A nanobody against an alphaproteobacterial NTP pyrophosphatase

The target was an NTP pyrophosphatase (non-canonical NTP hydrolase) from Alphaproteobacteria: MTRFPPKMSHLENEAHNGIEALQQLAHETAKNAGWYTDPATGEKVERNFGEVVALMHSELSEALEADRKGSKDDKLHWRDGREVEFADCILRILDTAAALNLDVAGALIEKNRYNRQRADHKLQNRVAEGGKKY

The starting binder was a 122-residue nanobody: QVQLVESGGGLVQAGGSLRLSCAASGRLEDIYLVGWFRQAPGKERDIVAAINRLGDPTYYADSVKGRFTISRDNAKNTVYLQMNSLKPEDTAVYYCNAILSKWGSPPGYRSWGQGTQVTVSS

Computed backbone of the complex, before any changes:
């Protein structure tokens, strides 16, 4: 059961739905590529969590390298390499979320809402207290 | 296809050190991610450390952090696992394997090799 925050705004609802759809697409891509099937037995397998996280880290490392070299993606030649490596990392996260039944879409909305409220509260407190600086 | 062969295992006393080698038969820089794994008797094979093709260590299992160091020497076509402060719990067969390229590639493992036995005596 997906845990929703209290009533979402239209934009939050659209974002949540978009993330859910992308998660489905990513997971189907990984399944079709055989990531969850033992090639020797045909049986379903669970992916090692440490391994999937290592792959996520490696995508971010590739993004740093692309930034250093100013390079384009080697397959999507028209795209900044950083764009593609960030996208690859996101796809791995969403695929993993699907495989482990983690509500990343809900968490994203709730955490962003929490962070926005913290920022607003901090600004209002500074103004209310005579504009103290750090 | 690039083959990876493990070596460097042996018998060592607790507190000792070993350096494992993972030698590639082809260009090591063509392998996006290399992982060291271990399998103790009766247990699943678990990832211990990983290093990407840029030489950045991208993962260490909590049980080995601060004791093990993964490194990569493309000129020698070899990935190393330096194992310090060894404990009896580190006893296992150690394997290296390629984790395949970027998103959308086939599953991450090639054929597993024979591995190299590490035995840590108390």
């Amino acid at each position: 059961m997906t845990r929703f925050p209290p009533k979402m705004s239209h934009l939050e609802n659209e974002a949540h739905n978009g993330i859910e759809a992308l998660q489905q697409l990513a997971h189907e891509t990984a399944k079709n590529a055989g990531w969850y099937t033992d090639p020797a037995t045909g049986e379903k397998v669970e992916r090692n969590f440490g391994e999937v996280v290592a792959l996520m880290h490696s995508e971010l490392s590739e993004a740093l390298e692309a930034d250093r070299k100013g390079s384009k993606d080697d397959k999507l030649h028209w795209r900044d390499g950083r764009e593609v490596e960030f996208a690859d990392c996101i796809l791995r996260i969403l695929d993993t979320a699907a495989a482990l039944n983690l509500d990343v879409a809900g968490a994203l909305i709730e955490k962003n809402r929490y962070n926005r409220q913290r920022a607003d509260h901090k600004l209002q407190n500074r103004v209310a207290e005579g504009g103290k600086k750090y | 296809q690039v083959q990876l062969v493990e070596s460097g295992g042996g018998l060592v006393q607790a507190g000792g050190s070993l350096r494992l080698s993972c030698a590639a038969s082809g260009r090591l820089e063509d392998i996006y991610l290399v992982g060291w794994f271990r399998q103790a008797p009766g247990k699943e094979r678990d990832i211990v450390a990983a290093i990407n093709r840029l030489g950045d260590p991208t993962y260490y299992a909590d049980s080995v952090k601060g004791r093990f160091t993964i490194s990569r020497d493309n000129a020698k076509n070899t990935v190393y696992l330096q194992m310090n402060s060894l404990k009896p719990e580190d006893t296992a067969v150690y394997y290296c394997n390629a984790i395949l390229s970027k998103w959308g590639s086939p599953p991450g493992y090639r054929s597993w090799g024979q591995g190299t036995q590490v035995t840590v005596s108390s």

The site was mostly helical. One target helix presented A54, L55 and S58 among the acidic E51, E59, E62 and E65. Nearby lay a pocket lined by A26, A30, D88, L91, R92 and D95, and a loop carrying W35.

All structures and binding effects here were computed, and none is an experimental finding. Numbering is sequential along each chain, with no antibody scheme. Each round mutated the incumbent, the best nanobody so far, and only improvements were carried forward.

Round 1 combined D56->S, K102->R and W103->R. D56 in CDR2 had grazed target S61, while in CDR3 K102 paired with target E85 and W103 filled the pocket. Predicted affinity worsened. The variant could not be placed reliably, but a charged side chain was probably a poor substitute for the broad indole.

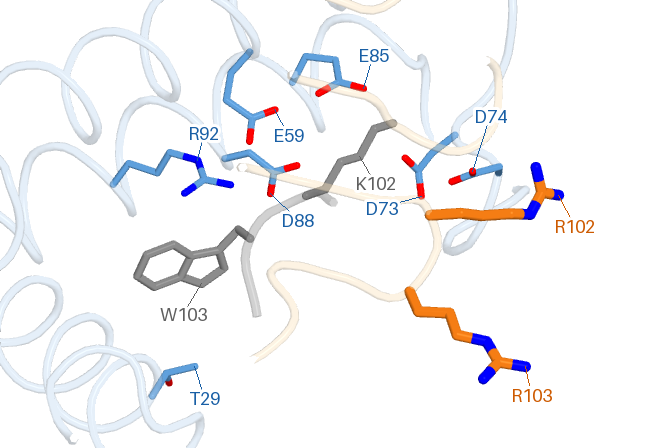
W103->R and K102->R laid onto the earlier pose near target E85, D88 and R92, with old side chains gray, new ones orange and target residues blue. These views use one predicted model apiece and draw its polar contacts as dashes; only those that persist from model to model count as bonds in the text.

Round 2 tried Y59->K and W103->K, replacing a CDR2 ring that lay on target G50 and A54 along with the pocket tryptophan. The variant gave a predicted loss of affinity. Again no dependable pose emerged. Removing W103 was the common suspect, though neither round isolated it.

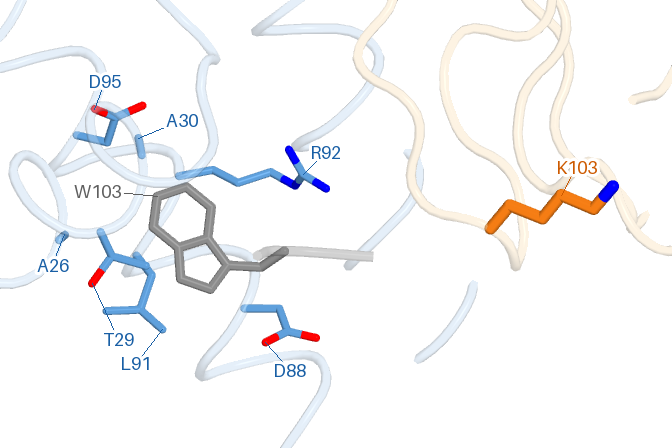
W103->K laid onto the earlier pose among target A26, A30, L91 and R92.

Round 3 made Y32->R in CDR1 and G108->P in CDR3. Y32 had rested on target L55, S58 and E62 and hydrogen-bonded to E59; G108 had no steady partner. Modelled binding went up, and both mutations were kept. R32 formed a salt bridge with target E62, and P108 lay against target W35. Either contact could have helped, and proline may also have stiffened the loop.

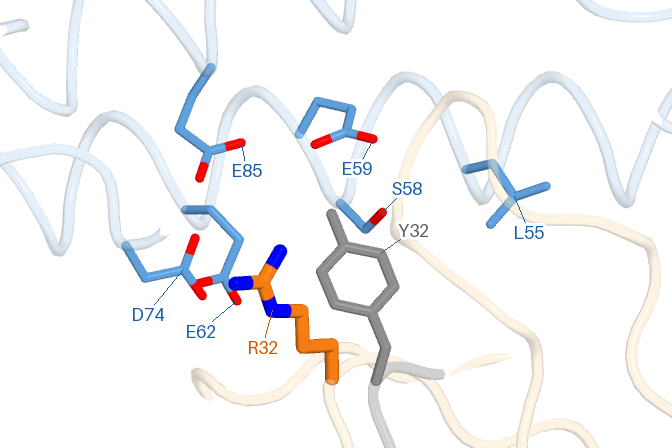
Y32->R beside target L55, S58, E59 and E62.

Round 4 brought L54->I, S101->T and R110->S. L54 had touched target S61, the S101 backbone had bonded to target R92, and R110 had paired with target E51. In predicted binding, this was a step back from the incumbent. T101 kept its bond and reached target S58, but I54 made only glancing contact and S110 none. The lost salt bridge was a plausible cause.

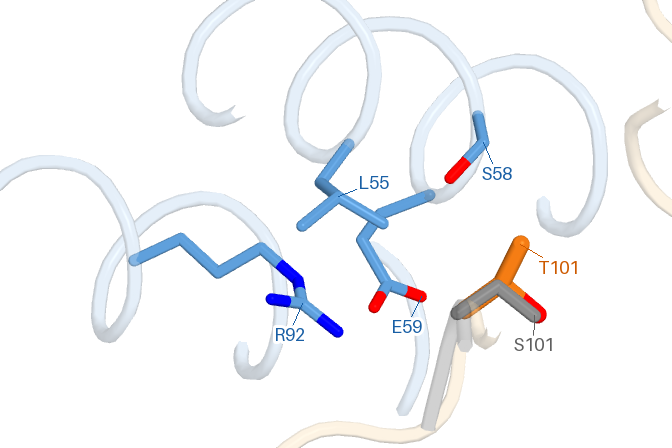
S101->T near target L55, S58, E59 and R92.

Round 5 paired S101->T with K102->L. S101 had its backbone bond to target R92, while K102 now only brushed target K75 and R92. Computed affinity was about the same, so the incumbent stayed. T101 kept the bond and touched target L55, and L102 grazed R92. In this pose the lysine apparently had little to lose.

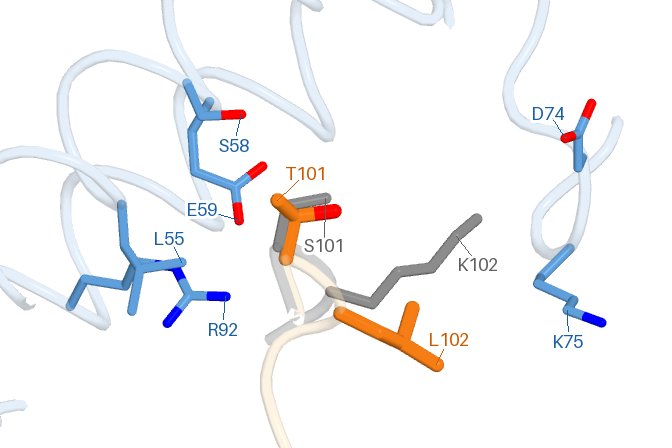
S101->T and K102->L near target L55, K75 and R92.

Round 6 changed CDR3 with N97->H, L100->I and K102->R. N97 had no steady contact, L100 leaned on target W35, and K102 was barely engaged. The result was a large predicted gain, and all three were adopted. H97 hydrogen-bonded to target E51, R102 bridged to target D73, D74 and D88, and framework F37 settled against target N48 and E51, although I100 left W35. Better pairing with the target's acids probably drove the gain, but no single mutation could be credited.

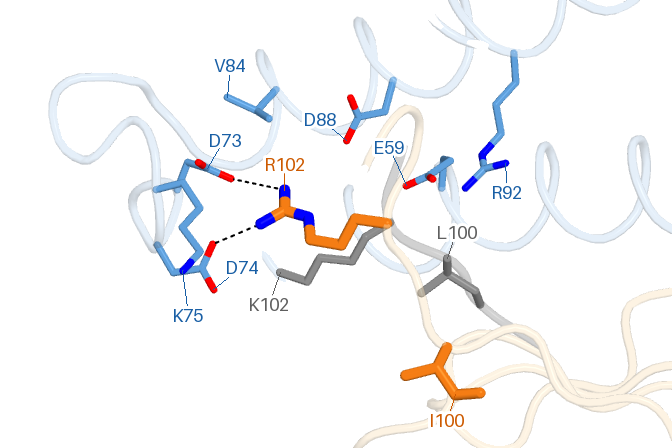
K102->R and L100->I with target D73, D74, D88 and R92.

Round 7 introduced R32->F and P106->G. R32 had bridged to target E59 and E62 while sitting near the like-charged target R92, and P106 had touched target A33. Binding was predicted to rise, making this the incumbent. F32 spread over target L55, S58, E59 and E62, G106 skimmed target A33 and W35, and binder N52 gained a hydrogen bond to target S58. Ring packing and relief of repulsion may have outweighed the lost salt bridges, which included those from R102 to target D73 and D74.

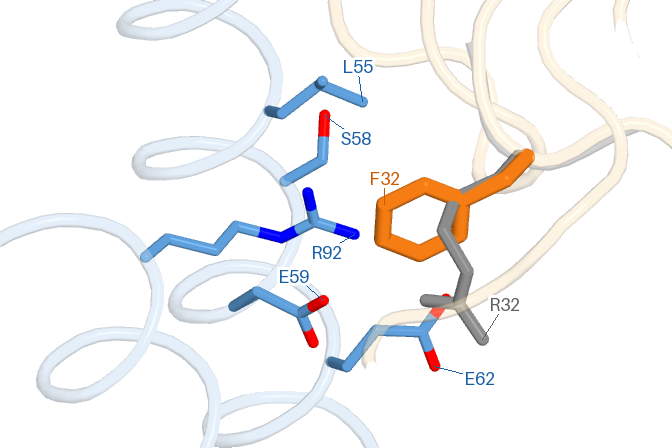
R32->F with target L55, S58, E59, E62 and R92.

Round 8 tested N52->S and S101->D. N52 had hydrogen-bonded to target S58 and S61, and S101 now lay against target W35. Predicted binding fell behind the incumbent's. S52 still touched target S58 but made neither bond, presumably being too short, and D101 hardly reached W35.

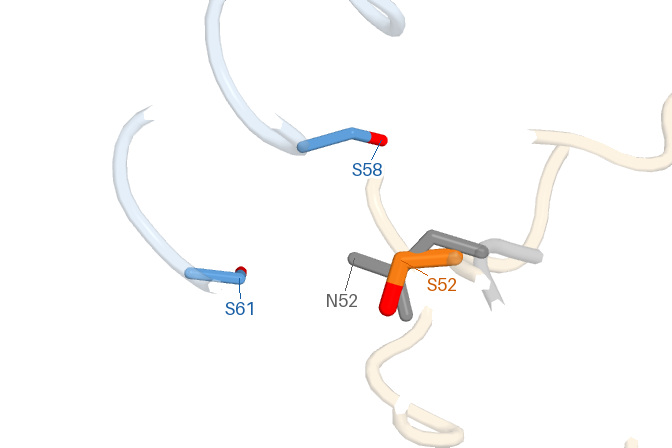
N52->S beside target S58 and S61.

Round 9 made F32->V, L54->M and P108->A. F32 had covered the helix around target L55 and E59, L54 had touched target S61, E62 and E65, and P108 had rested on target G34 and W35. Expected affinity held roughly level, and nothing was kept. V32 lost most of the ring's packing, and M54 retained target S61 and E62. A108 preserved proline's contacts and added a backbone hydrogen bond with target A33, which may have compensated.

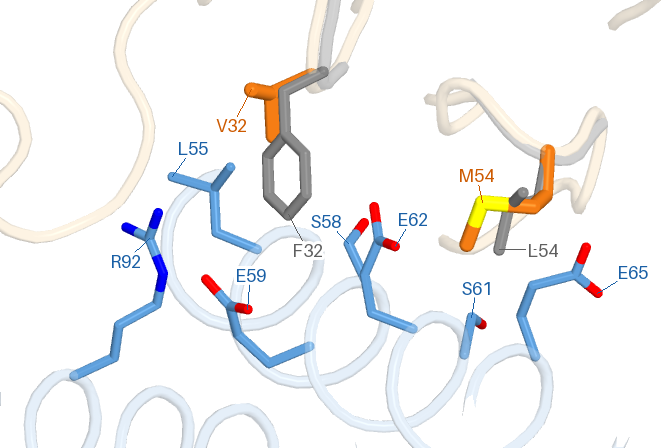
L54->M and F32->V along target L55, S58, S61 and E62.

Round 10 combined R102->Y with W103->Q. R102 by now paired with target E62, and W103 still occupied the pocket. The pair produced a loss in modelled affinity. Y102 lay against target W35, while Q103 merely brushed target W35 and K75. The vacated pocket and the missing salt bridge probably both mattered.

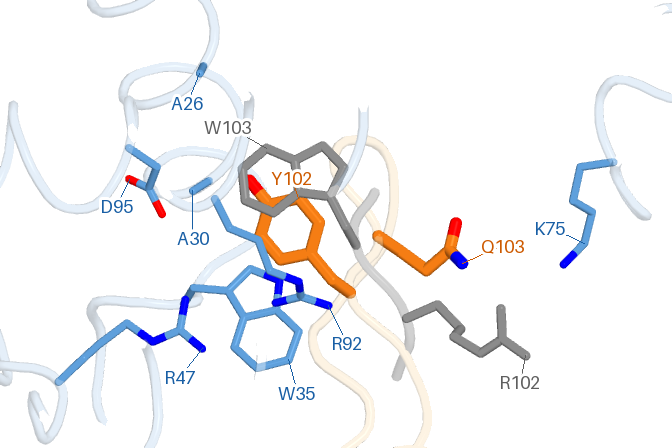
W103->Q and R102->Y with target A26, A30, W35 and R92.

Round 11 tried F32->Y, R53->I and P107->M. F32 had lain across the target helix, R53 had paired with target E62, and P107 had grazed target A33. Computed binding went down. Y32 added hydrogen bonds to target S58, E59 and E62, and M107 remained peripheral. However, I53 had no partner, and binder N52 and D56 lost their bonds to target S61. These CDR2 losses seemed to outweigh the new bonds.

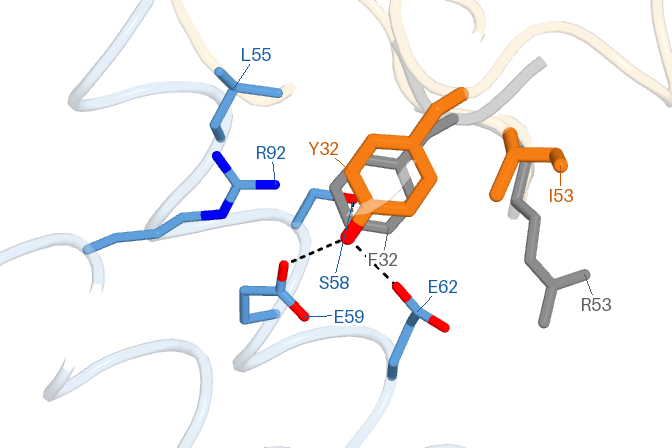
F32->Y and R53->I near target S58, E59 and E62.

Round 12 made L33->F and R102->Y. L33 had sat on target A54 and L55, and R102 had bridged to target E62. For predicted binding, this was a long step backward. F33 reached target E51 as well, binder H97 lost its bond to that residue, and Y102 made only faint contacts. The larger ring may have crowded a snug spot, compounding the lost charge.

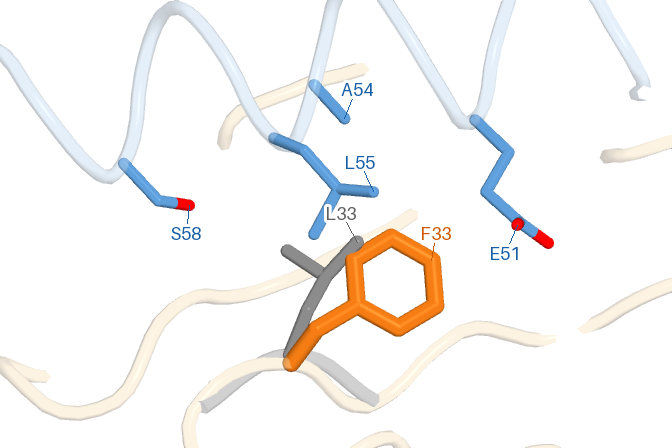
L33->F against target E51, A54, L55 and S58.

Round 13 brought H97->N, R102->K and Y109->D. H97 had bonded to target E51 and R102 to target E62, while Y109 had no steady contact. Predicted affinity worsened sharply. N97 and D109 found no partner, and K102 only grazed target R92. Two polar links were gone, and an added acid probably suited this acidic surface poorly.

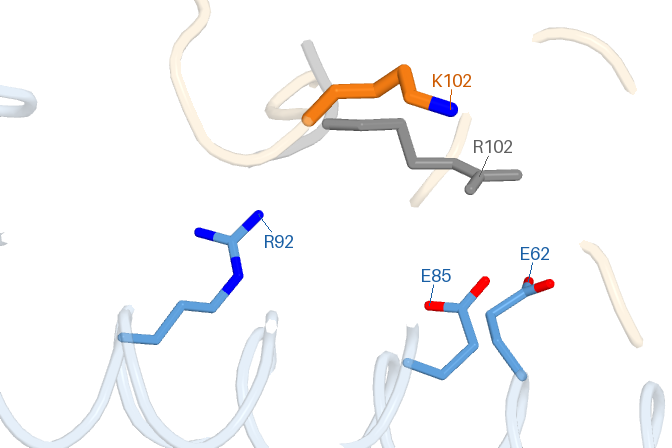
R102->K near target E62, E85 and R92.

Round 14 paired T58->I with R102->L. Binder T58 had nestled against target A54 and H57, and R102 had its salt bridge to target E62. The variant showed a large predicted loss. With no trustworthy pose, contacts could not explain it. Leucine at 102 had been tolerated in round 5, though there it replaced a nearly idle residue.

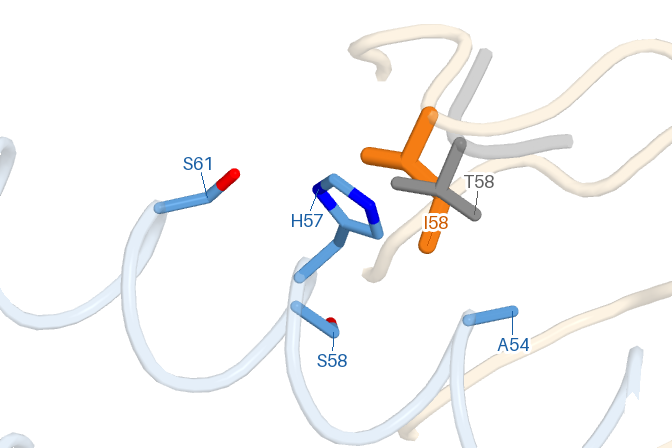
T58->I with target A54, H57, S58 and S61.

Round 15 tested L54->Y and R102->K. L54 had covered target S61, E62 and E65, sharing E62 with R102. Modelled binding dropped steeply. Y54 kept that packing and hydrogen-bonded to target E62, and K102 paired with target E85. Yet binder N52 lost target S58 and D56 lost its bond to target S61, suggesting that the bulky ring had displaced CDR2.

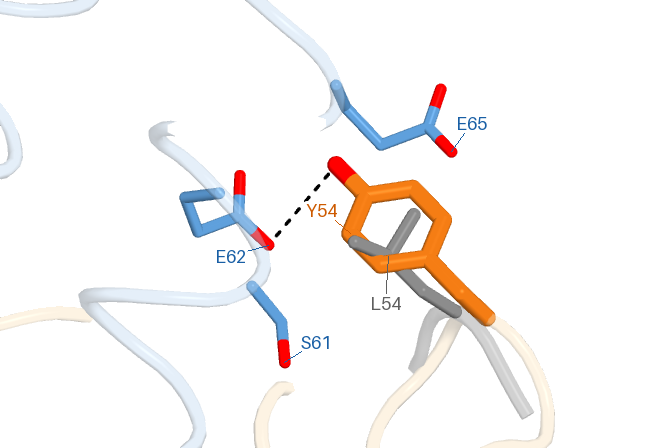
L54->Y beside target S61, E62 and E65.

Round 16 combined R102->K with P108->D, changing a partner of target E62 and the proline on target G34 and W35. In predicted binding, this trailed the incumbent. Neither new residue held a steady contact. A carboxylate was probably a poor replacement for proline against the target's indole.

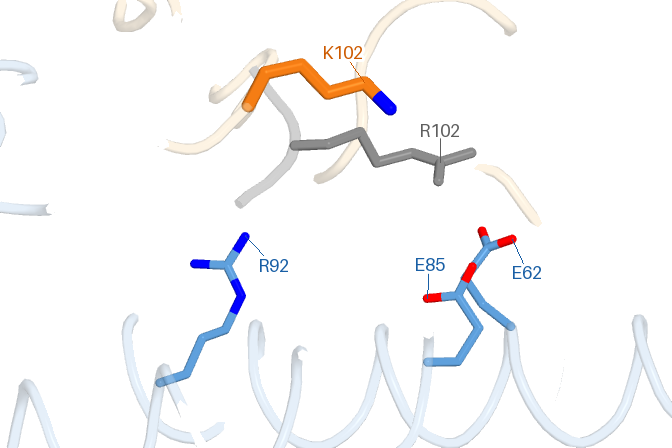
R102->K with target E62, E85 and R92.

Round 17 made R53->E and P108->F. R53 had bridged to target E62, and P108 had fitted against target G34 and W35. Computed affinity was much worse. No reliable pose was found, so repulsion between binder E53 and the target's glutamates, or crowding by F108, remained conjecture.

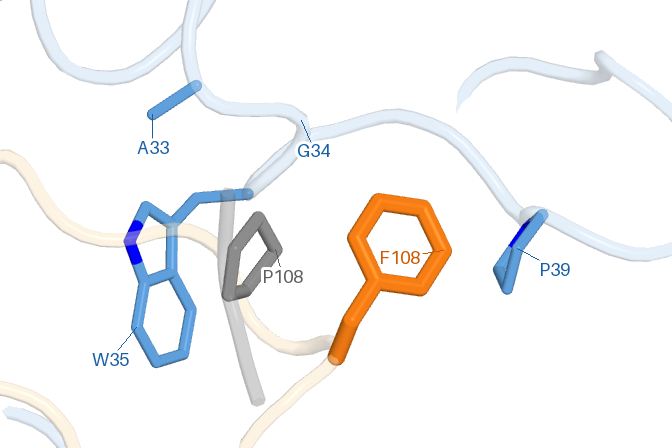
P108->F near target A33, G34, W35 and P39.

Round 18 tried R102->K and Y109->G. R102 had paired with target E62, and Y109 had no steady partner. The variant gave a predicted gain in affinity, and both mutations were kept. K102 bridged to target E59, E85 and D88, and the W103 backbone bonded to target E59. G109 made no steady contact. Since R102->K had also appeared in three losing variants, the glycine may have let CDR3 bring the lysine into this acidic cluster.

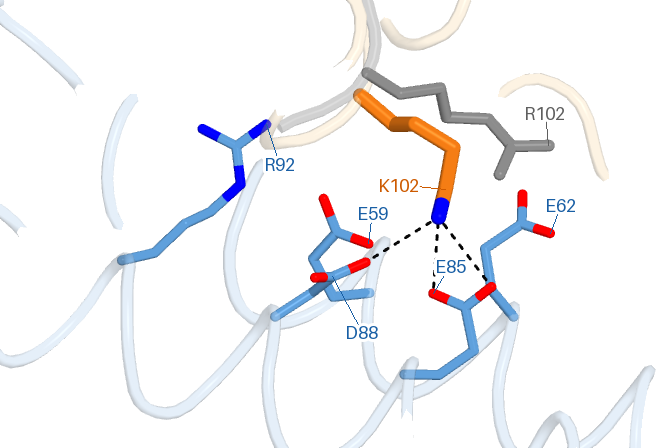
R102->K among target E59, E62, E85, D88 and R92.

The round 18 design was the best overall, with far better predicted binding than the start. It carried Y32->F, N97->H, L100->I, P106->G, G108->P and Y109->G, with position 102 back at lysine: QVQLVESGGGLVQAGGSLRLSCAASGRLEDIFLVGWFRQAPGKERDIVAAINRLGDPTYYADSVKGRFTISRDNAKNTVYLQMNSLKPEDTAVYYCHAIISKWGSGPPGRSWGQGTQVTVSS

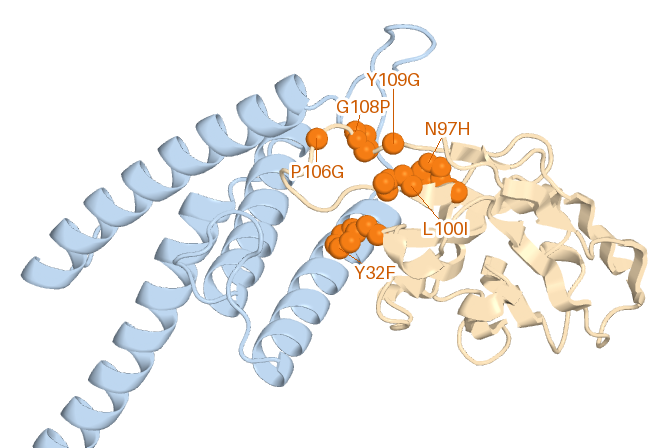
The final complex, with the target pale blue, the binder pale orange and side chains that differ from the start as orange spheres.

Taken together, the predictions favored compact nonpolar packing surrounded by partners for the target's acids, though mutations always came in groups and individual roles were inferred. For packing, they favored W103 in the pocket, F32 and L33 over target L55, a moderate aliphatic side chain at binder 54, and proline or perhaps alanine at 108 against target W35. For polar contacts, they favored R53 facing target E62, H97 and R110 at target E51, N52 bonding to target S58 and S61, and lysine or arginine at 102, provided the loop delivered it to a carboxylate. They disfavored variants that replaced W103, put bulky rings at binder 33, 54 or 108, added acids at binder 53, 101, 108 or 109, or gained new contacts at the cost of CDR2's hydrogen bonds to target S61.